# Fitting a helical minibinder to a DUF7053 domain

A surface that mixes greasy side chains with exposed backbone poses a double problem: a binder must cover the nonpolar parts without stranding polar groups away from water. This site, on a DUF7053 domain-containing protein from Diaporthe, combines a helix bearing isoleucine and methionine with neighbouring loops. The binder has 75 residues.

Target sequence: MPSEATITTTLATGVKEEAVIASLHNHEVYIKVTCPHLIDYKKISGEPAVGQSCVYEVTDKRPIGQTTFRLTLVNQPKGIDATVDGKSPTGSIHIESKWSVTSGRIEESIAIDSNAIMKRMIKGSVEKSHPEHHQSFVQAAQA

Starting binder: MDFEELLRELRRYFRRRLRRLRRERRRRGEGGEEGEAEVAAEVLRAAIFIINVLADMFSRSELRRIFDAALEVLQ

Predicted complex (target, then binder):
Amino acid sequence: MPSEATITTTLATGVKEEAVIASLHNHEVYIKVTCPHLIDYKKISGEPAVGQSCVYEVTDKRPIGQTTFRLTLVNQPKGIDATVDGKSPTGSIHIESKWSVTSGRIEESIAIDSNAIMKRMIKGSVEKSHPEHHQSFVQAAQA
Amino acid sequence: MDFEELLRELRRYFRRRLRRLRRERRRRGEGGEEGEAEVAAEVLRAAIFIINVLADMFSRSELRRIFDAALEVLQ
């Protein structure tokens, strides 16, 4: 799937790339940062190791009600791959995110598989909200 | 993204969704008032999901217009 959105954050001087990668590899941190109104999550399968698939079921509070989805995390040497799978009243939604922390930057590349109007809306929402997630991972890396 | 253009597209989407749900119900023999209520609920659930996706991008009054558009299509 071609990337629909790419969000890039430049790391401030003194922020260690390794520490940011470690925060991404901490799946509790990943879920809490990307789901700031998290209700609950549980591990369905897998152990968090580089190259290994770890599957979670995540329930997130929304302005109206809540949503439950499957999140698959695969730690990578310099980042993480994330896959979101969910059903919605508008149809199935599949999102693939590839995170890379290199060259003093966080780069998040996002591909969306859904109907065309949902793809456009999700892309807009991601571009609006995800830069804040990058800052939260940096903050977690500095703690 | 232009909200007015998106709203026009969403109205078309809600109309198509409504027609599809009604067709599917007829094929299953699930007509009548109870079936219409279920179709309406499904269209409104789609509207709510869309509002939740767009909550960070548009004002509360703009998001309310999305819900109103779904209601208008159901009338």

Binder helices 1 and 2 meet the target helix around I117 and M121, and helix 2 also reaches the target loops around P89 and R62. All structures and binding outcomes here are computed estimates, not measurements. Each variant is built on, and compared with, the working design, the best so far. Changed residues always belong to the binder.

## 1. R17M/R45A/M57Q

R17 hydrogen-bonds to the backbone of target P89, R45 packs against that proline, and M57, in a loop, lies on target G124, S125 and K128. The modelled interface improves, and this becomes the working design. Q57 hydrogen-bonds to the target's M121 backbone, A45 still meets P89, and M17 only grazes it. Removing arginines may ease the cost of burying charge beside the proline, though no change is tested alone.

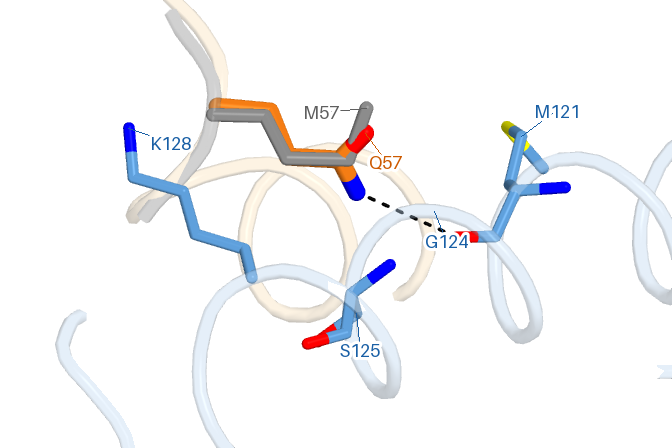
M57Q beside target M121, G124, S125 and K128, with old side chain gray, new orange and target residues blue. Only one of the repeated predictions is pictured each time, with dashes for its possible hydrogen bonds; only those that persist from model to model count as bonds in the text.

## 2. I50M/V53E/Q57Y

I50 rests on target T90 and M121, V53 on M121 and I122, and Q57 bonds to the M121 backbone. Predicted affinity falls sharply. No reliable bound arrangement emerges; placing glutamate's charge against nonpolar side chains is one plausible cause.

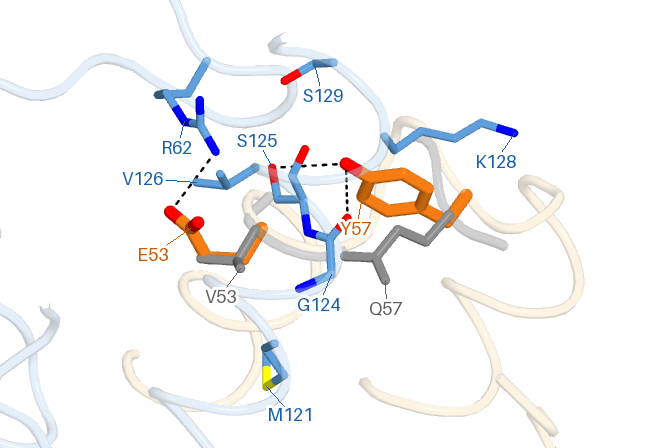
Q57Y and V53E near target R62, M121, S125 and K128.

## 3. I51L/N52Q/L54F

I51 brushes target I64, N52 hydrogen-bonds with R62 and the I64 backbone, and L54 sits on M121. The variant is predicted to bind much worse. F54 spreads across target M118, M121, I122 and S125, but binder V53 loses its packing, Q52 loses the R62 bond, and L51 has no consistent partner. The larger ring may displace neighbours that already fit.

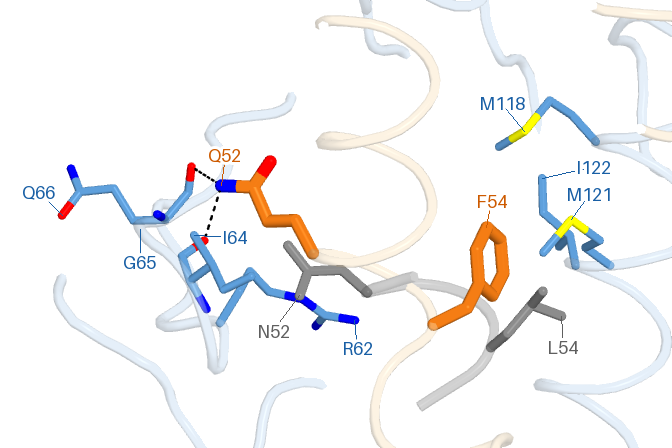
N52Q and L54F with target R62, I64, M118, M121 and I122.

## 4. M17Y/I50T/L54P

M17 skims target P89, while I50 and L54 both cover M121. The modelled interaction gets far weaker. Y17 bonds to the P89 backbone and P54 still meets M121, but T50 scarcely reaches it. Proline probably strains helix 2, and threonine offers less nonpolar surface.

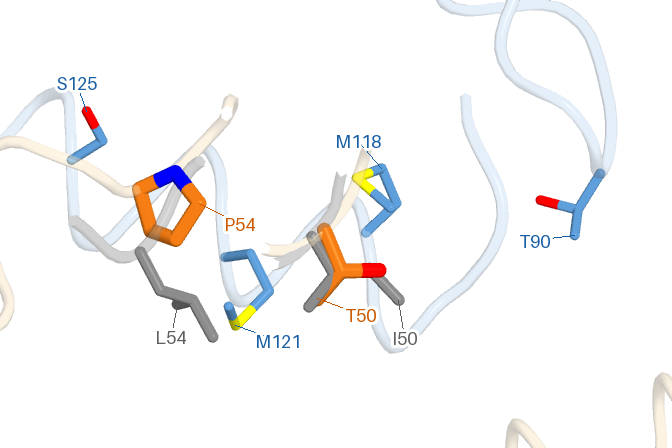
I50T and L54P facing target T90, M118, M121 and S125.

## 5. E42Q/D56N/Q57M/I66V

E42 lightly touches target P89, and D56 grazes S125, K128 and S129. Q57 bonds to the M121 backbone, while I66, in helix 3, has no steady partner on the target. Predicted affinity rises, and all these changes are carried forward.

N56 hydrogen-bonds to both the side chain and backbone of target S125, and binder V53 regains a backbone bond to that serine. The restored M57 packs on G124 and S125; Q42 and V66 add no contacts. Asparagine can donate hydrogen bonds as well as accept them, unlike charged aspartate, making it a likely, though unproven, contributor.

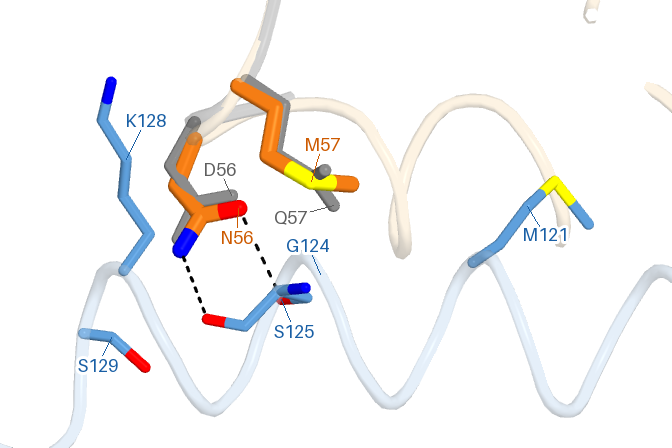
Q57M and D56N alongside target M121, G124, S125, K128 and S129.

## 6. M1Q/A46G/F49L/N52D

M1 lies on target R120 and M121, A46 on P89, and F49 among S88, P89, I93 and M118. N52 bonds to the R62 loop. Together the changes are predicted to impair binding severely, and the binder's placement becomes uncertain. Glycine may loosen the helix, while aspartate lacks asparagine's side-chain donor.

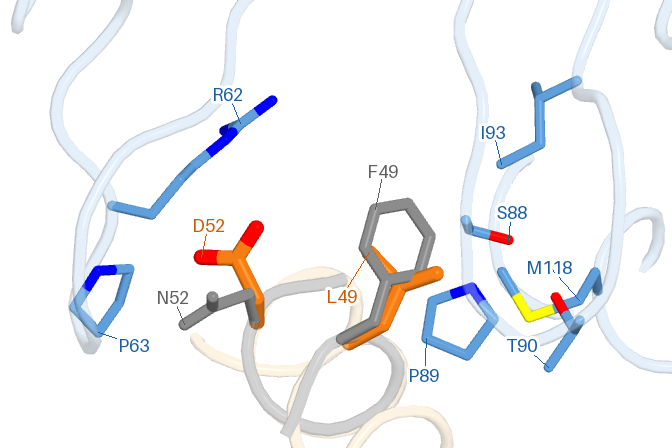
F49L and N52D near target R62, P89, I93 and M118.

## 7. L6I/M17F/V53K

L6 covers target I117 and M121, M17 grazes P89, and V53 packs against M121 and I122. The modelled interface deteriorates markedly. All the replacements make only glancing contact. As with glutamate earlier, a charge at position 53 seems poorly suited to this nonpolar patch.

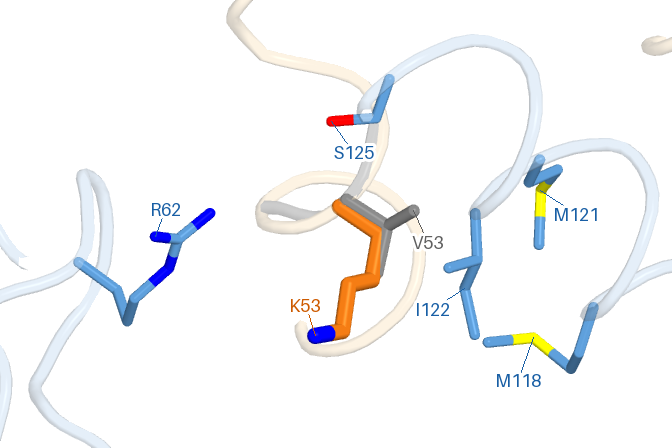
V53K amid target R62, M118, M121, I122 and S125.

## 8. M1G/E9Q/L54Y/N56Y

M1 and L54 touch target M121, E9 forms a salt bridge with R120, and N56 bonds to S125. Predicted binding is much poorer. G1 loses contact, Q9 keeps only a hydrogen bond to R120, and Y56 meets target H37 instead of S125. Y54 stays on M121, but binder L6 loses its packing. These scattered losses probably add up.

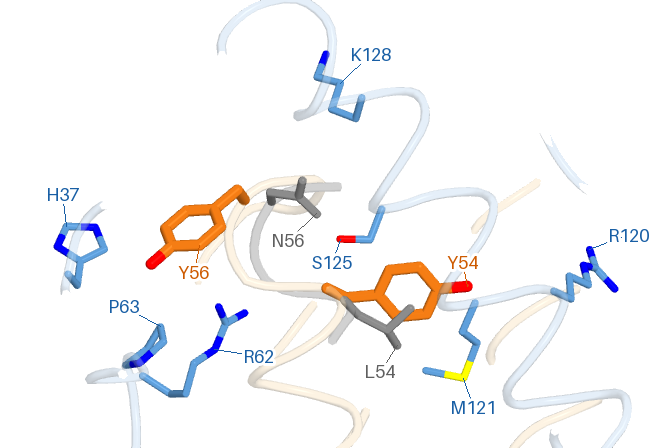
N56Y and L54Y with target H37, R62, M121 and S125.

## 9. M1D/F49K/I51W

M1 contacts target R120 and M121, F49 nestles between the P89 loop and M118, and I51 barely reaches I64. A steep fall in predicted affinity follows, with no dependable model of the complex. Burying lysine near target I93 and M118 could be costly, as could accommodating tryptophan's bulk.

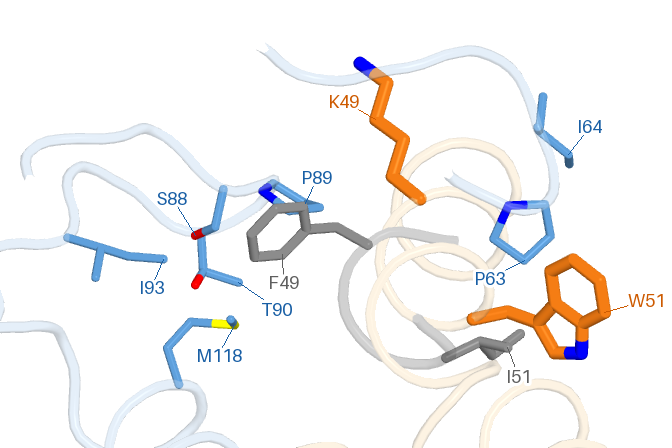
F49K and I51W beside target I64, P89, I93 and M118.

## 10. L6H/E9Y/V53I

L6 spans target I117 and M121, E9 pairs with R120, and V53 meets M121 and I122. This variant is predicted to bind worse. I53 preserves valine's contacts, but H6 loses I117, and Y9 trades the salt bridge for packing on I117 and R120. The altered face of helix 1 is the likelier cause.

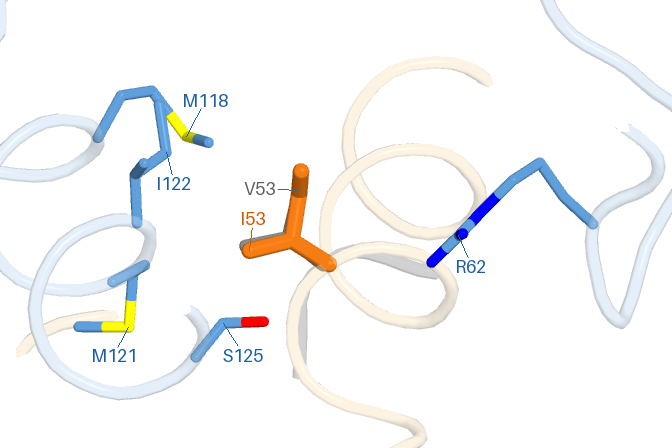
V53I next to target M118, M121, I122 and S125.

## 11. Q42H/A45K/F49Q

Q42 grazes target P89, A45 packs on it, and F49 reaches past it to I93 and M118. Predicted affinity is essentially unchanged, and the working design stays. Q49 hydrogen-bonds to target S88 and T90, H42 bonds to the P89 backbone, and K45 packs on the proline. These polar contacts may offset the lost ring, so an aromatic residue at position 49 appears not to be essential.

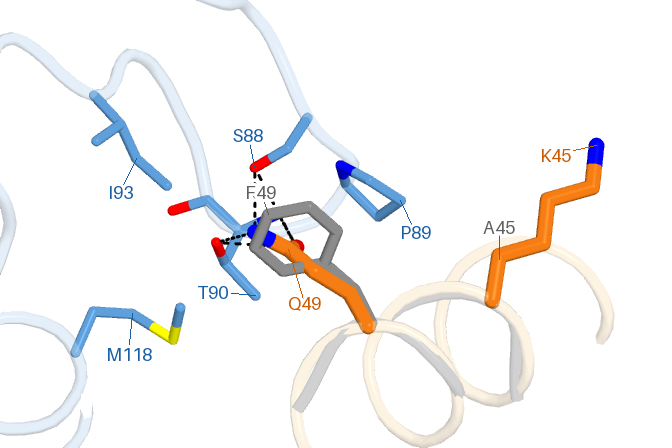
F49Q and A45K by target S88, P89, T90, I93 and M118.

## 12. L10F/Y13H/A45M/I50Y

L10 and Y13 lie against target I117, A45 against P89, and I50 between T90 and M121. The modelled interaction weakens greatly. F10 and H13 keep their partners and Y50 gains a hydrogen bond to T90, but M45 hardly touches P89, and binder L6, A46 and V53 each lose contact or bonding. Added bulk may wedge the surfaces apart.

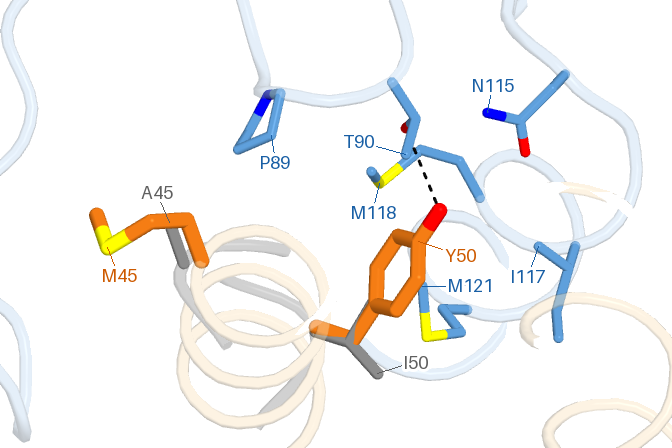
I50Y and A45M opposite target P89, T90, M118 and M121.

## 13. L10Y/Y13L/L54V/N56R

L10 and Y13 contact target I117, L10 and L54 contact M121, and N56 bonds to S125. The modelled interface deteriorates badly. Y10, L13 and V54 retain those partners, but R56 packs on S129 instead, and binder L6, A45 and I50 each lose a partner. Arginine may be too long to reproduce asparagine's bonds.

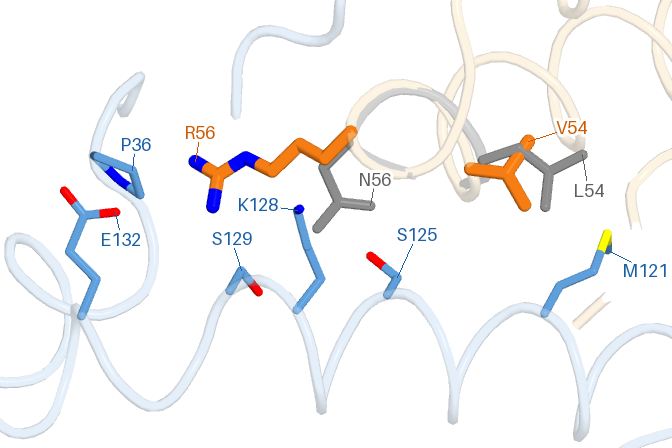
N56R and L54V near target M121, S125, K128 and S129.

## 14. E9N/Y13H/A45L/A46P

E9 pairs with target R120, Y13 touches I117, and both alanines face P89. The combination is predicted to impair binding heavily, and no trustworthy docking results. Proline lacks the backbone hydrogen a helix needs and may distort helix 2, while asparagine cannot form the salt bridge.

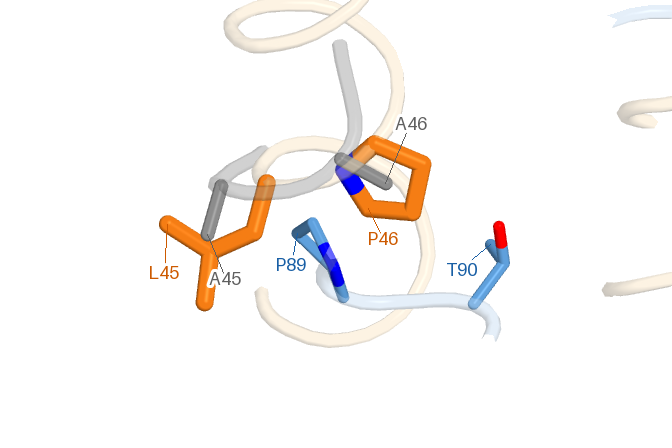
A46P and A45L at target P89 and T90.

## 15. M1Y/Y13L/A45Y

M1 covers target R120 and M121, Y13 meets I117, and A45 meets P89. Predicted affinity drops a long way. Y1 keeps only R120, L13 merely brushes T90 and I117, and Y45 stays on P89. These modest shifts do not fully explain so large a fall.

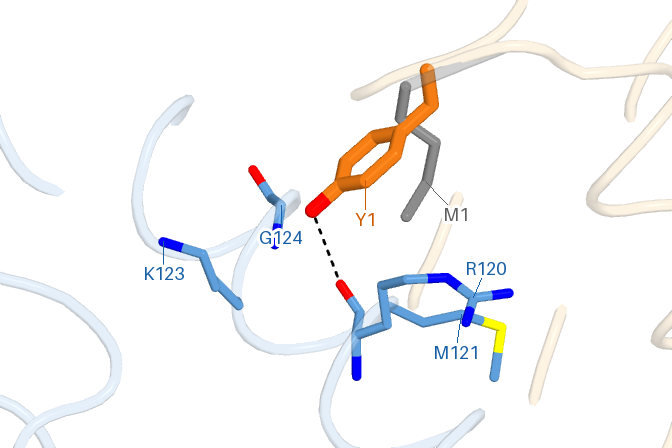
M1Y with target R120, M121, K123 and G124.

## 16. L10N/Q42A/L54F

L10 packs on target I117 and M121, Q42 skims P89, and L54 rests on M121. The variant is predicted to bind far worse, and its position on the target is unresolved. A polar side chain at 10 and a ring at 54 could both disturb the packing around M121.

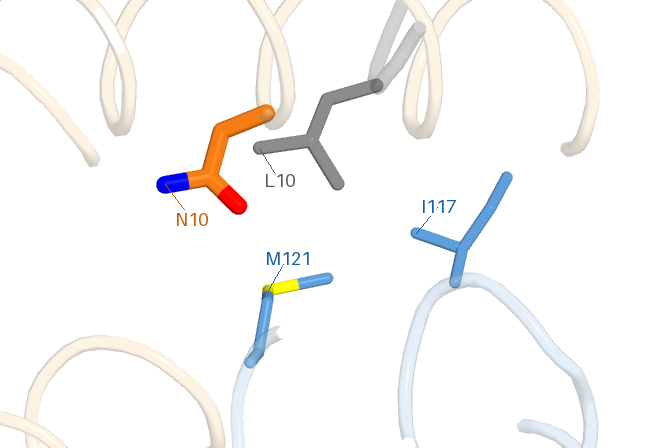
L10N facing target I117 and M121.

## What this target wants

Variant 5 is the best design overall, predicted to bind far better than the start through a confidently modelled interface. Its net changes are R17M/E42Q/R45A/D56N/I66V.

Final binder: MDFEELLRELRRYFRRMLRRLRRERRRRGEGGEEGEAEVAAQVLAAAIFIINVLANMFSRSELRRVFDAALEVLQ

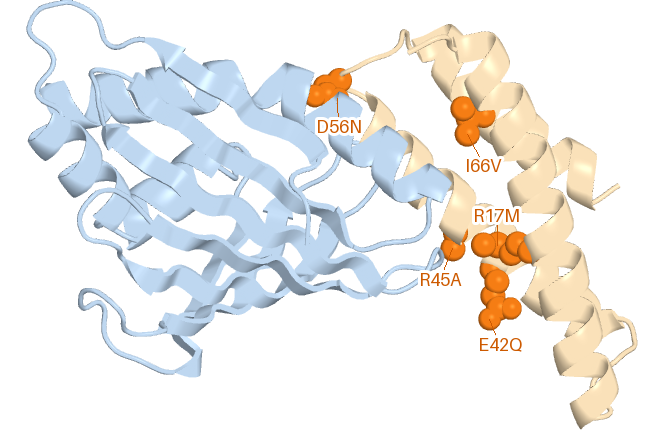
The whole final complex, with target pale blue, binder pale orange and side chains that differ from the start as orange spheres.

Because changes came in groups, preferences at single positions are inferences. The predictions favor a nonpolar cluster of binder M1, L6, L10, I50, V53 and L54 around target M121, with Y13 joining the leucines of helix 1 on I117. Around it they favor matched polar partners: binder E9 for target R120, N52 for the R62–I64 loop, and N56 for S125, with M57 alongside. At target P89, binder A45 and A46 fit well, although lysine at 45 is tolerated in one combination. Position 49 can pack as phenylalanine or, in that same combination, hydrogen-bond as glutamine.

The predictions disfavor charge at binder position 53, proline or glycine at the tested sites in helix 2, rings at 10, 50 or 54, and long side chains at 56. New contacts seem of little use when they disturb the existing fit around target M121 and S125.